# Substitutions in a minibinder against a nickel transporter

The target is a nickel transporter from Alphaproteobacteria.

Target sequence: MQIIPVIDIRNGAVMRARAGARDIYKPISTPLASTSAPADVVAGFLTLHPFEKIYIADLDAIEGRGDNRREIGALSECFPALRFMVDAGAASCDWRGAARINCVIGSESLRDSDSLHAATHDPNVVLSLDFRDEFFLGPDALDQSPKLWPRRIIVMTLTRVGVSAGPDFARVSQIIARAGDRRVFAAGGVRDADDLERLEAIGAAGALVATALHDGALTRADLDRFASAHKKKGSPEAPLSSEPPKLSWRRKDVSR

Starting binder sequence: DDDEDDEEDARRKFLLALQALPVAVASRRRRGLPVTPESMAPYIDVAVEYYLQYMARRRRRRR

The two are predicted to dock like this:
Amino acid sequence: MQIIPVIDIRNGAVMRARAGARDIYKPISTPLASTSAPADVVAGFLTLHPFEKIYIADLDAIEGRGDNRREIGALSECFPALRFMVDAGAASCDWRGAARINCVIGSESLRDSDSLHAATHDPNVVLSLDFRDEFFLGPDALDQSPKLWPRRIIVMTLTRVGVSAGPDFARVSQIIARAGDRRVFAAGGVRDADDLERLEAIGAAGALVATALHDGALTRADLDRFASAHKKKGSPEAPLSSEPPKLSWRRKDVSR
Amino acid sequence: DDDEDDEEDARRKFLLALQALPVAVASRRRRGLPVTPESMAPYIDVAVEYYLQYMARRRRRRR
Repeated sequence: MQIIPVIDIRNGAVMRARAGARDIYKPISTPLASTSAPADVVAGFLTLHPFEKIYIADLDAIEGRGDNRREIGALSECFPALRFMVDAGAASCDWRGAARINCVIGSESLRDSDSLHAATHDPNVVLSLDFRDEFFLGPDALDQSPKLWPRRIIVMTLTRVGVSAGPDFARVSQIIARAGDRRVFAAGGVRDADDLERLEAIGAAGALVATALHDGALTRADLDRFASAHKKKGSPEAPLSSEPPKLSWRRKDVSR
Repeated sequence: DDDEDDEEDARRKFLLALQALPVAVASRRRRGLPVTPESMAPYIDVAVEYYLQYMARRRRRRR
């Protein structure tokens, strides 16, 4: 199972997430880093485990209050072996074609499903299915029609983000059951290795984790164990950023 | 094949760990904090661990 550290960036600083209540987020204080600067926090994560991928929520872009393109670009330059998943709200697709960056399309940022239809076959696109409490955020068709989903799905449970209440195992399990052979990642509520073990057991391909890394609830031994389980028994999935998808410009599936 | 995948995985993990070092040094210098064996140990320990794994797996790539 893949473990992906999360940072939320506002005004160039990493924020401490609180149940998706973004207005109350404050600059992070963490034993992993001396500052809330994104590069310092990412370097801090690398003292725990050589994570291959970092998830970034650009809160300014998501909320329509600016962006953090400069800070994200600087991270890519500081860490040339890292890959990134970037959610920038309505601007997420501006990251398409950027080296080592997966474009995360959050359902909360979509007006309709037509934009995603063109991106469904792009291996560098990730769909985030965003939930607040019991409610799906975005076009109903995305929740109801797995045929619209790309190869990688995040189940984003916003009300559990930054809250040590555990993952929404029932929702993640239900999405996995509908996803076919798609890779499903869980986001929100991961507390410790027991939560990761349960997510792996229900068939999650990975987990997005923040609080448990900062609090030391996941040890190096825990992280090494799950990274070894992530190591392929068959071929890895398609490269994240090294090859443009040959189907990215097609508007419809002609072969089925 | 599995031995080649294991060696390449260990190499990539070493490179990821190594990249944290210059960031940590620059951050400590910017803040006037000391760059010492003790302050750098968390970054060095991960890099050394995966370097040794890489070297061991490199020896085993043909069995």

All structures and outcomes here are computed predictions, untested by experiment.

## V46->E

Problem: How does V46->E, in the binder's second helix, affect predicted binding?

Solution: It is reduced, so the starting design stays. Binder V46 rests against target T47, whereas the glutamate candidate has no reliable placement. A charge is probably costly where a nonpolar side chain covers the target.

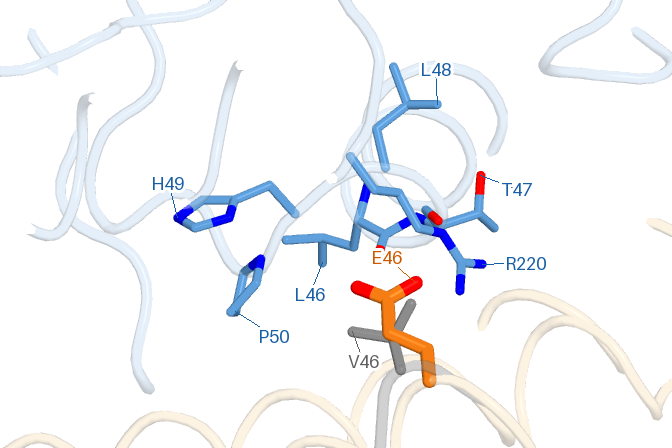
V46->E overlaid on the earlier pose, with the old side chain gray, the new one orange, and target residues including T47 and H49 blue. Dashes in these pictures mark polar contacts in a single prediction; some don't hold up in repeat predictions, and the text doesn't count them.

## K13->D/Q19->L

Problem: What follows from K13->D/Q19->L in the binder's first helix?

Solution: Predicted binding is reduced, and the pair is dropped. Binder K13 touches target P50, while binder Q19 meets target F79, P80 and A81 and hydrogen-bonds to the A81 backbone. Leucine cannot make that bond, and aspartate may repel target E52, but the candidate's pose is too uncertain to show either effect.

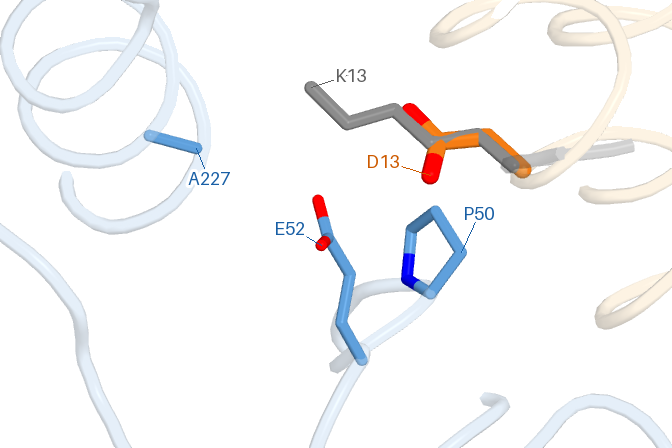
K13->D overlaid on the earlier pose, near target P50, E52 and A227.

## D9->E/K13->T

Problem: How does the binder fare with D9->E/K13->T, one turn apart in its first helix?

Solution: Predicted binding is improved, making this the best design so far. Binder D9 sits near the like-charged target E52, whereas the longer E9 forms a salt bridge with target K231. Binder T13 keeps the contact with target P50 and adds a hydrogen bond to K231. Elsewhere, binder E49 gains a salt bridge with target R220, while packing against target S34, A43 and P80 lessens. Better pairing with K231 plausibly helps, though neither substitution can be credited alone.

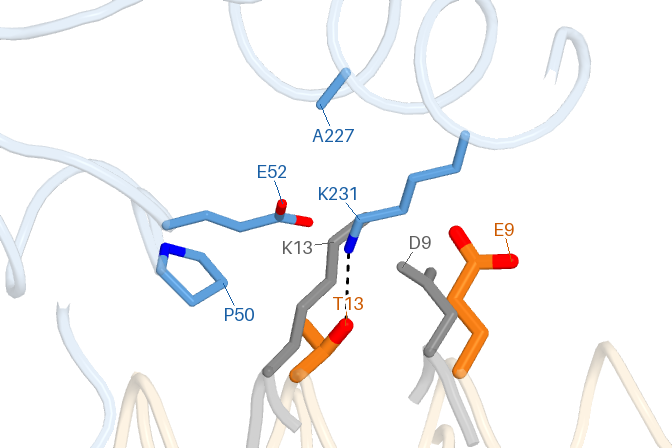
D9->E/K13->T beside target P50, E52, A227 and K231.

## Y43->F/L52->R

Problem: What does Y43->F/L52->R do in the binder's second helix?

Solution: It reduces predicted binding and is not kept. Binder Y43 lies against target A43 and T47, while binder L52 has no lasting target contact. The candidate loses a hydroxyl, gains a charge and cannot be placed reliably. Either substitution could be responsible.

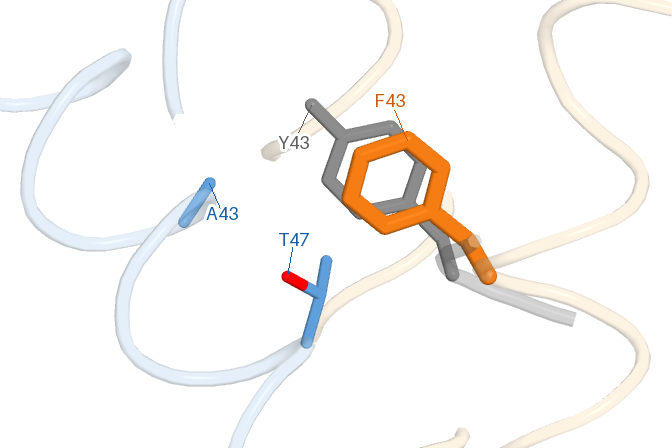
Y43->F superimposed on the earlier pose, beside target A43 and T47.

## E9->A/Q19->R

Problem: Which way does E9->A/Q19->R, in the binder's first helix, move predicted binding?

Solution: It is greatly reduced, and the candidate is discarded. Alanine cannot keep binder E9's salt bridge with target K231, and arginine may fit poorly where binder Q19 meets target F79 and A81. No dependable pose emerges, so both explanations are inferences.

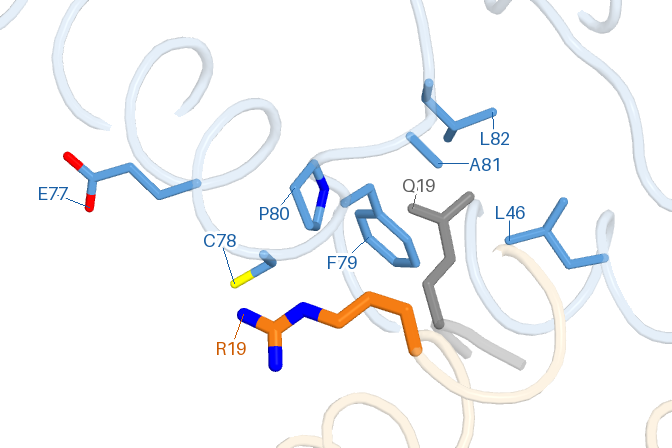
Q19->R overlaid on the earlier pose, near target F79, P80 and A81.

## R31->I/L33->Y

Problem: R31->I/L33->Y alters the binder's first helix and the following loop. What is the result?

Solution: A large reduction in predicted binding rules the pair out. Binder R31 touches target T35 and forms a salt bridge with target D40, while binder L33 only grazes target S34. Isoleucine cannot pair with an acid, and tyrosine adds bulk to the loop. Either might explain why the candidate finds no clear pose.

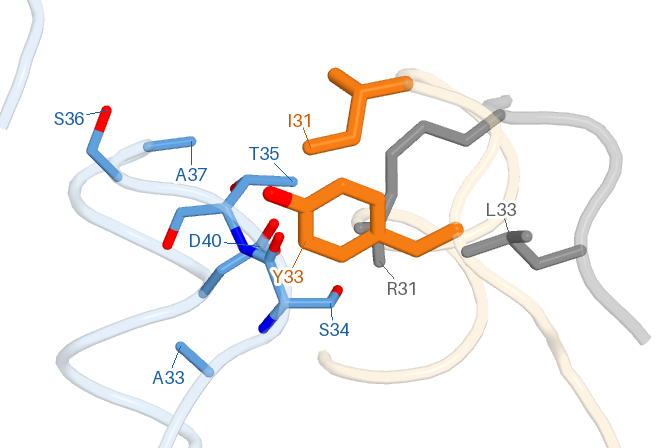
R31->I/L33->Y superimposed on the earlier pose, near target S34, T35 and D40.

## L15->I/A20->Y

Problem: What happens with L15->I/A20->Y in the binder's first helix?

Solution: Predicted binding is sharply reduced, so neither is retained. Binder A20 fits its methyl group against target A43 and L46, while binder L15 has no consistent partner. The candidate's placement is uncertain. Tyrosine probably crowds the interface, although isoleucine, less suited to helices than leucine, may contribute.

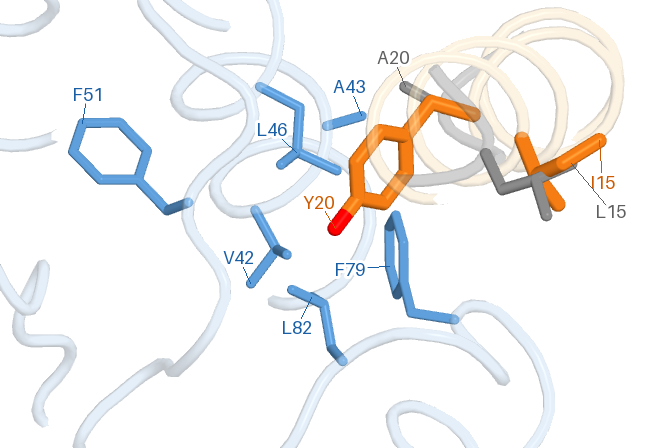
L15->I/A20->Y overlaid on the earlier pose, near target A43, L46 and F79.

## V23->F/Y43->R

Problem: How does V23->F/Y43->R, with a substitution in each binder helix, perform?

Solution: The candidate has greatly reduced predicted binding and is set aside. Binder V23 nestles against target A39, C78 and F79, and binder Y43 covers target A43 and T47. No trustworthy pose remains. Phenylalanine may be too large for the first site, and arginine too polar for the second.

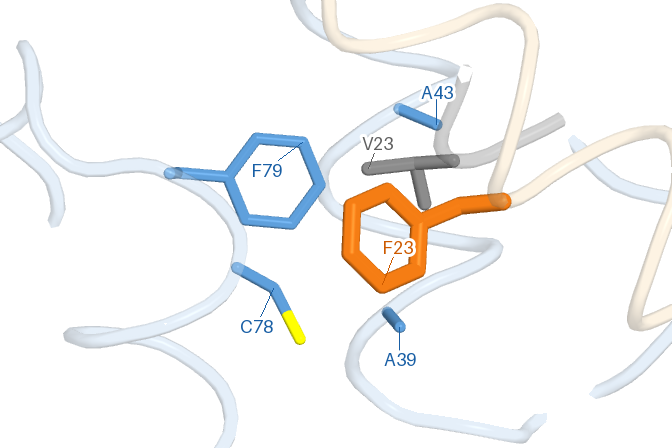
V23->F among target A39, A43, C78 and F79.

## Y43->H

Problem: What is the effect of Y43->H alone in the binder's second helix?

Solution: Predicted binding is greatly reduced, and tyrosine stays. The candidate lacks a reliable pose, suggesting that histidine's smaller, more polar ring cannot reproduce tyrosine's fit against target A43 and T47.

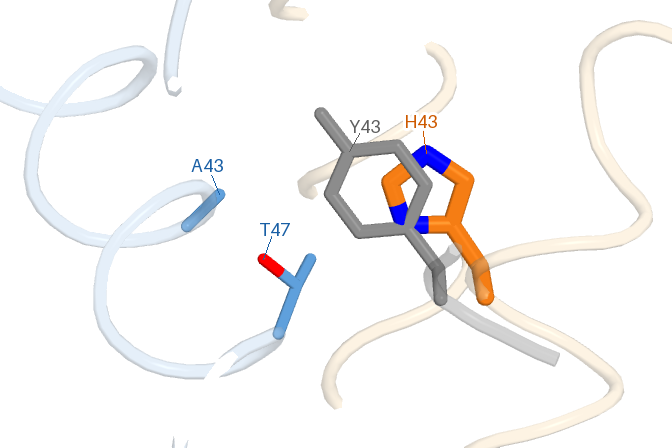
Y43->H superimposed on the earlier pose, beside target A43 and T47.

## M40->L/V46->L

Problem: What comes of M40->L/V46->L in the binder's second helix?

Solution: Predicted binding is greatly improved, and this becomes the best design so far. Binder L46 keeps valine's contact with target T47 and also reaches target H49. Binder position 40 has no lasting target contact before or after. Leucine's longer nonpolar reach at 46 is a plausible cause, but an indirect contribution from position 40 cannot be excluded.

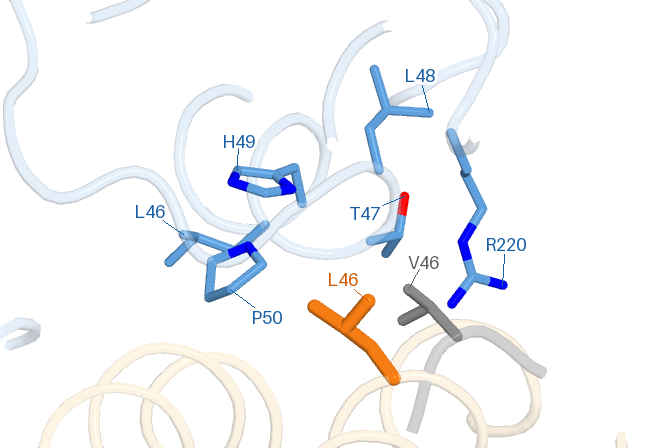
Binder V46->L near target L46, T47, H49 and P50.

## Q19->H

Problem: How does predicted binding respond to Q19->H in the binder's first helix?

Solution: It is improved, and H19 joins the best design so far. Binder Q19 at this stage touches target L46, F79 and A81 and hydrogen-bonds to the A81 backbone. Histidine instead lies against target F79 and P80. Packing between rings may outweigh both the lost bond and a new like-charge approach between binder R12 and target R83.

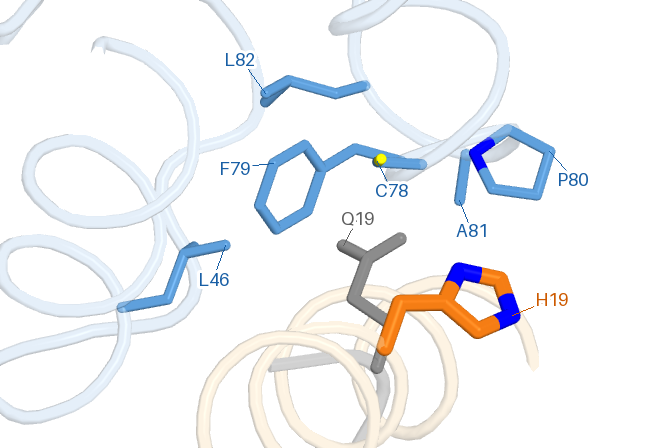
Q19->H beside target F79, P80 and A81.

## Y43->F/V48->L

Problem: Where does Y43->F/V48->L, in the binder's second helix, leave predicted binding?

Solution: It is sharply reduced, and the pair is dropped. Binder Y43 still contacts target A43 and T47, while binder V48 has no regular target partner. The candidate cannot be placed with confidence, and this pairing does not separate the missing hydroxyl from the added bulk.

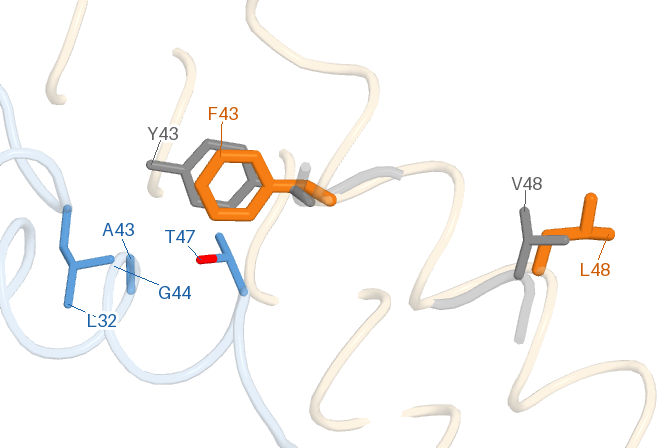
Y43->F/V48->L overlaid on the earlier pose, near target L32, A43, G44 and T47.

## D45->G

Problem: What does D45->G do in the binder's second helix?

Solution: It greatly reduces predicted binding, so aspartate remains. Binder D45 makes no persistent target contact, so contacts do not explain the loss of a clear pose. Flexible glycine may destabilize the helix that carries binder Y43 and L46.

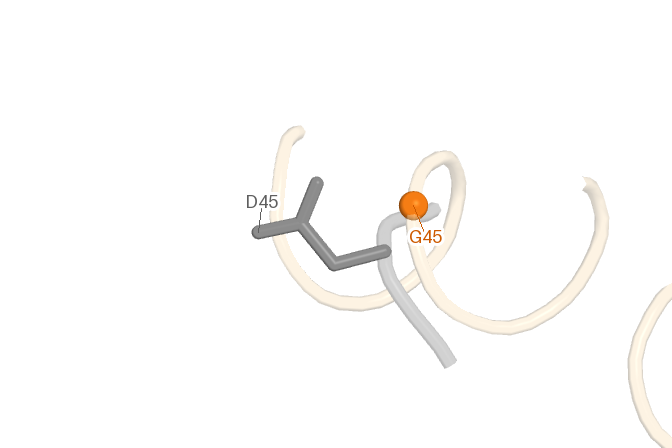
D45->G superimposed on the earlier pose, with no target residue near enough to draw.

## D1->Y/A20->Y

Problem: D1->Y/A20->Y changes the binder's N-terminus and first helix. How does it fare?

Solution: Predicted binding is greatly reduced, and neither is carried forward. Binder D1 has no stable target contact, whereas binder A20 sits against target A43 and L46. Both candidates containing Y20 lack a reliable pose, which points to crowding, although neither tests that substitution alone.

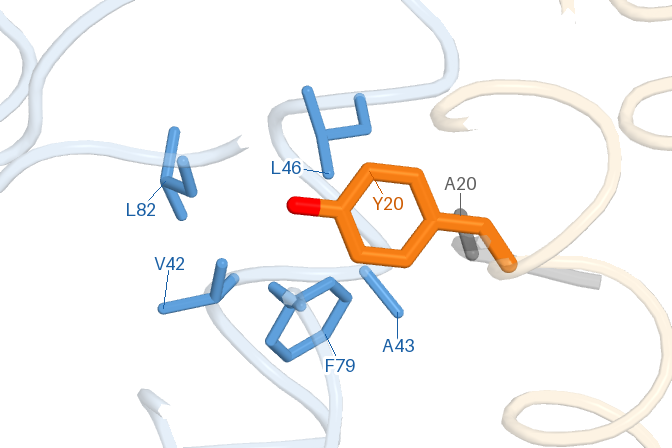
A20->Y overlaid on the earlier pose, near target A43, L46 and F79.

## Y43->F

Problem: What happens when the binder's second helix carries Y43->F by itself?

Solution: The reduction in predicted binding is large, and tyrosine is kept. Removing just the hydroxyl leaves no dependable pose. Binder Y43 touches target A43 and T47 without an identified hydrogen bond to the target, so the contacts do not explain why the hydroxyl matters.

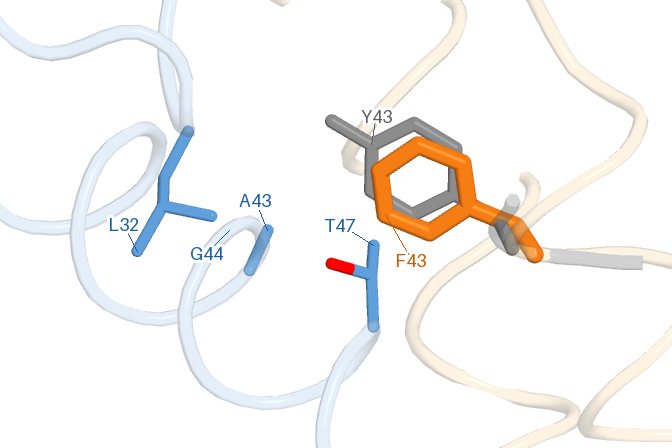
Y43->F superimposed on the earlier pose, near target L32, A43, G44 and T47.

## L15->Q

Problem: What is the outcome of L15->Q in the binder's first helix?

Solution: Predicted binding is greatly reduced, so leucine stays. Binder L15 only brushes target A81, which hardly accounts for the candidate's uncertain placement. Leucine may support the binder's own fold in a way that polar glutamine cannot.

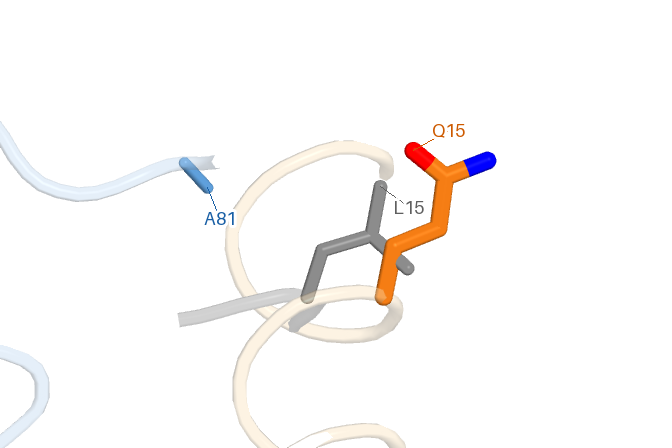
L15->Q overlaid on the earlier pose, beside target A81.

## What this target wants from a binder

The best design overall carries D9->E/K13->T/Q19->H/M40->L/V46->L, and its predicted binding is greatly improved over the start, with a confidently modelled interface.

Final binder sequence: DDDEDDEEEARRTFLLALHALPVAVASRRRRGLPVTPESLAPYIDLAVEYYLQYMARRRRRRR

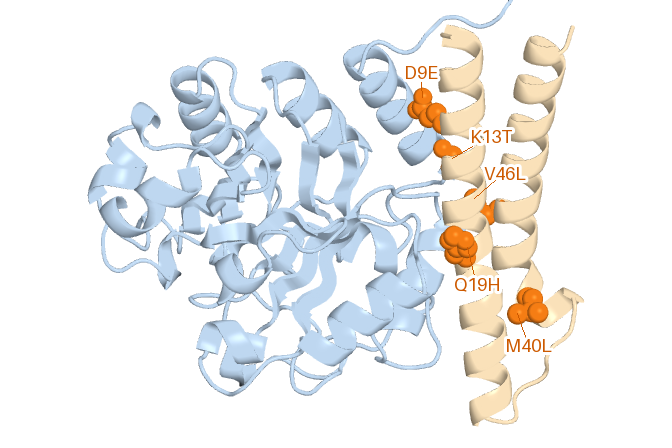
The final complex, with the target pale blue, the binder pale orange and side chains that differ from the start as orange spheres.

The predictions favor a largely nonpolar center. On the binder's first helix, L16 covers target P50, A81 and L82, the H19 ring meets target F79 and P80, and compact A20 and V23 fit the patch around target A43. On the second helix, they favor tyrosine at 43 against target A43 and T47, and leucine at 46, introduced together with L40, against target L46, T47 and H49.

Around that center they favor complementary polar groups. Binder E9 and E49 form salt bridges with target K231 and R220, and binder S27, R31 and Y50 hydrogen-bond to target D40, S34 and D224, respectively.

In the binder, the predictions disfavor glutamate at 46, phenylalanine or histidine at 43, glycine at 45 and glutamine at 15, even though the last two positions have little or no target contact. Large aromatic side chains at 20 and 23 also look unfavorable, though that evidence comes only from paired substitutions.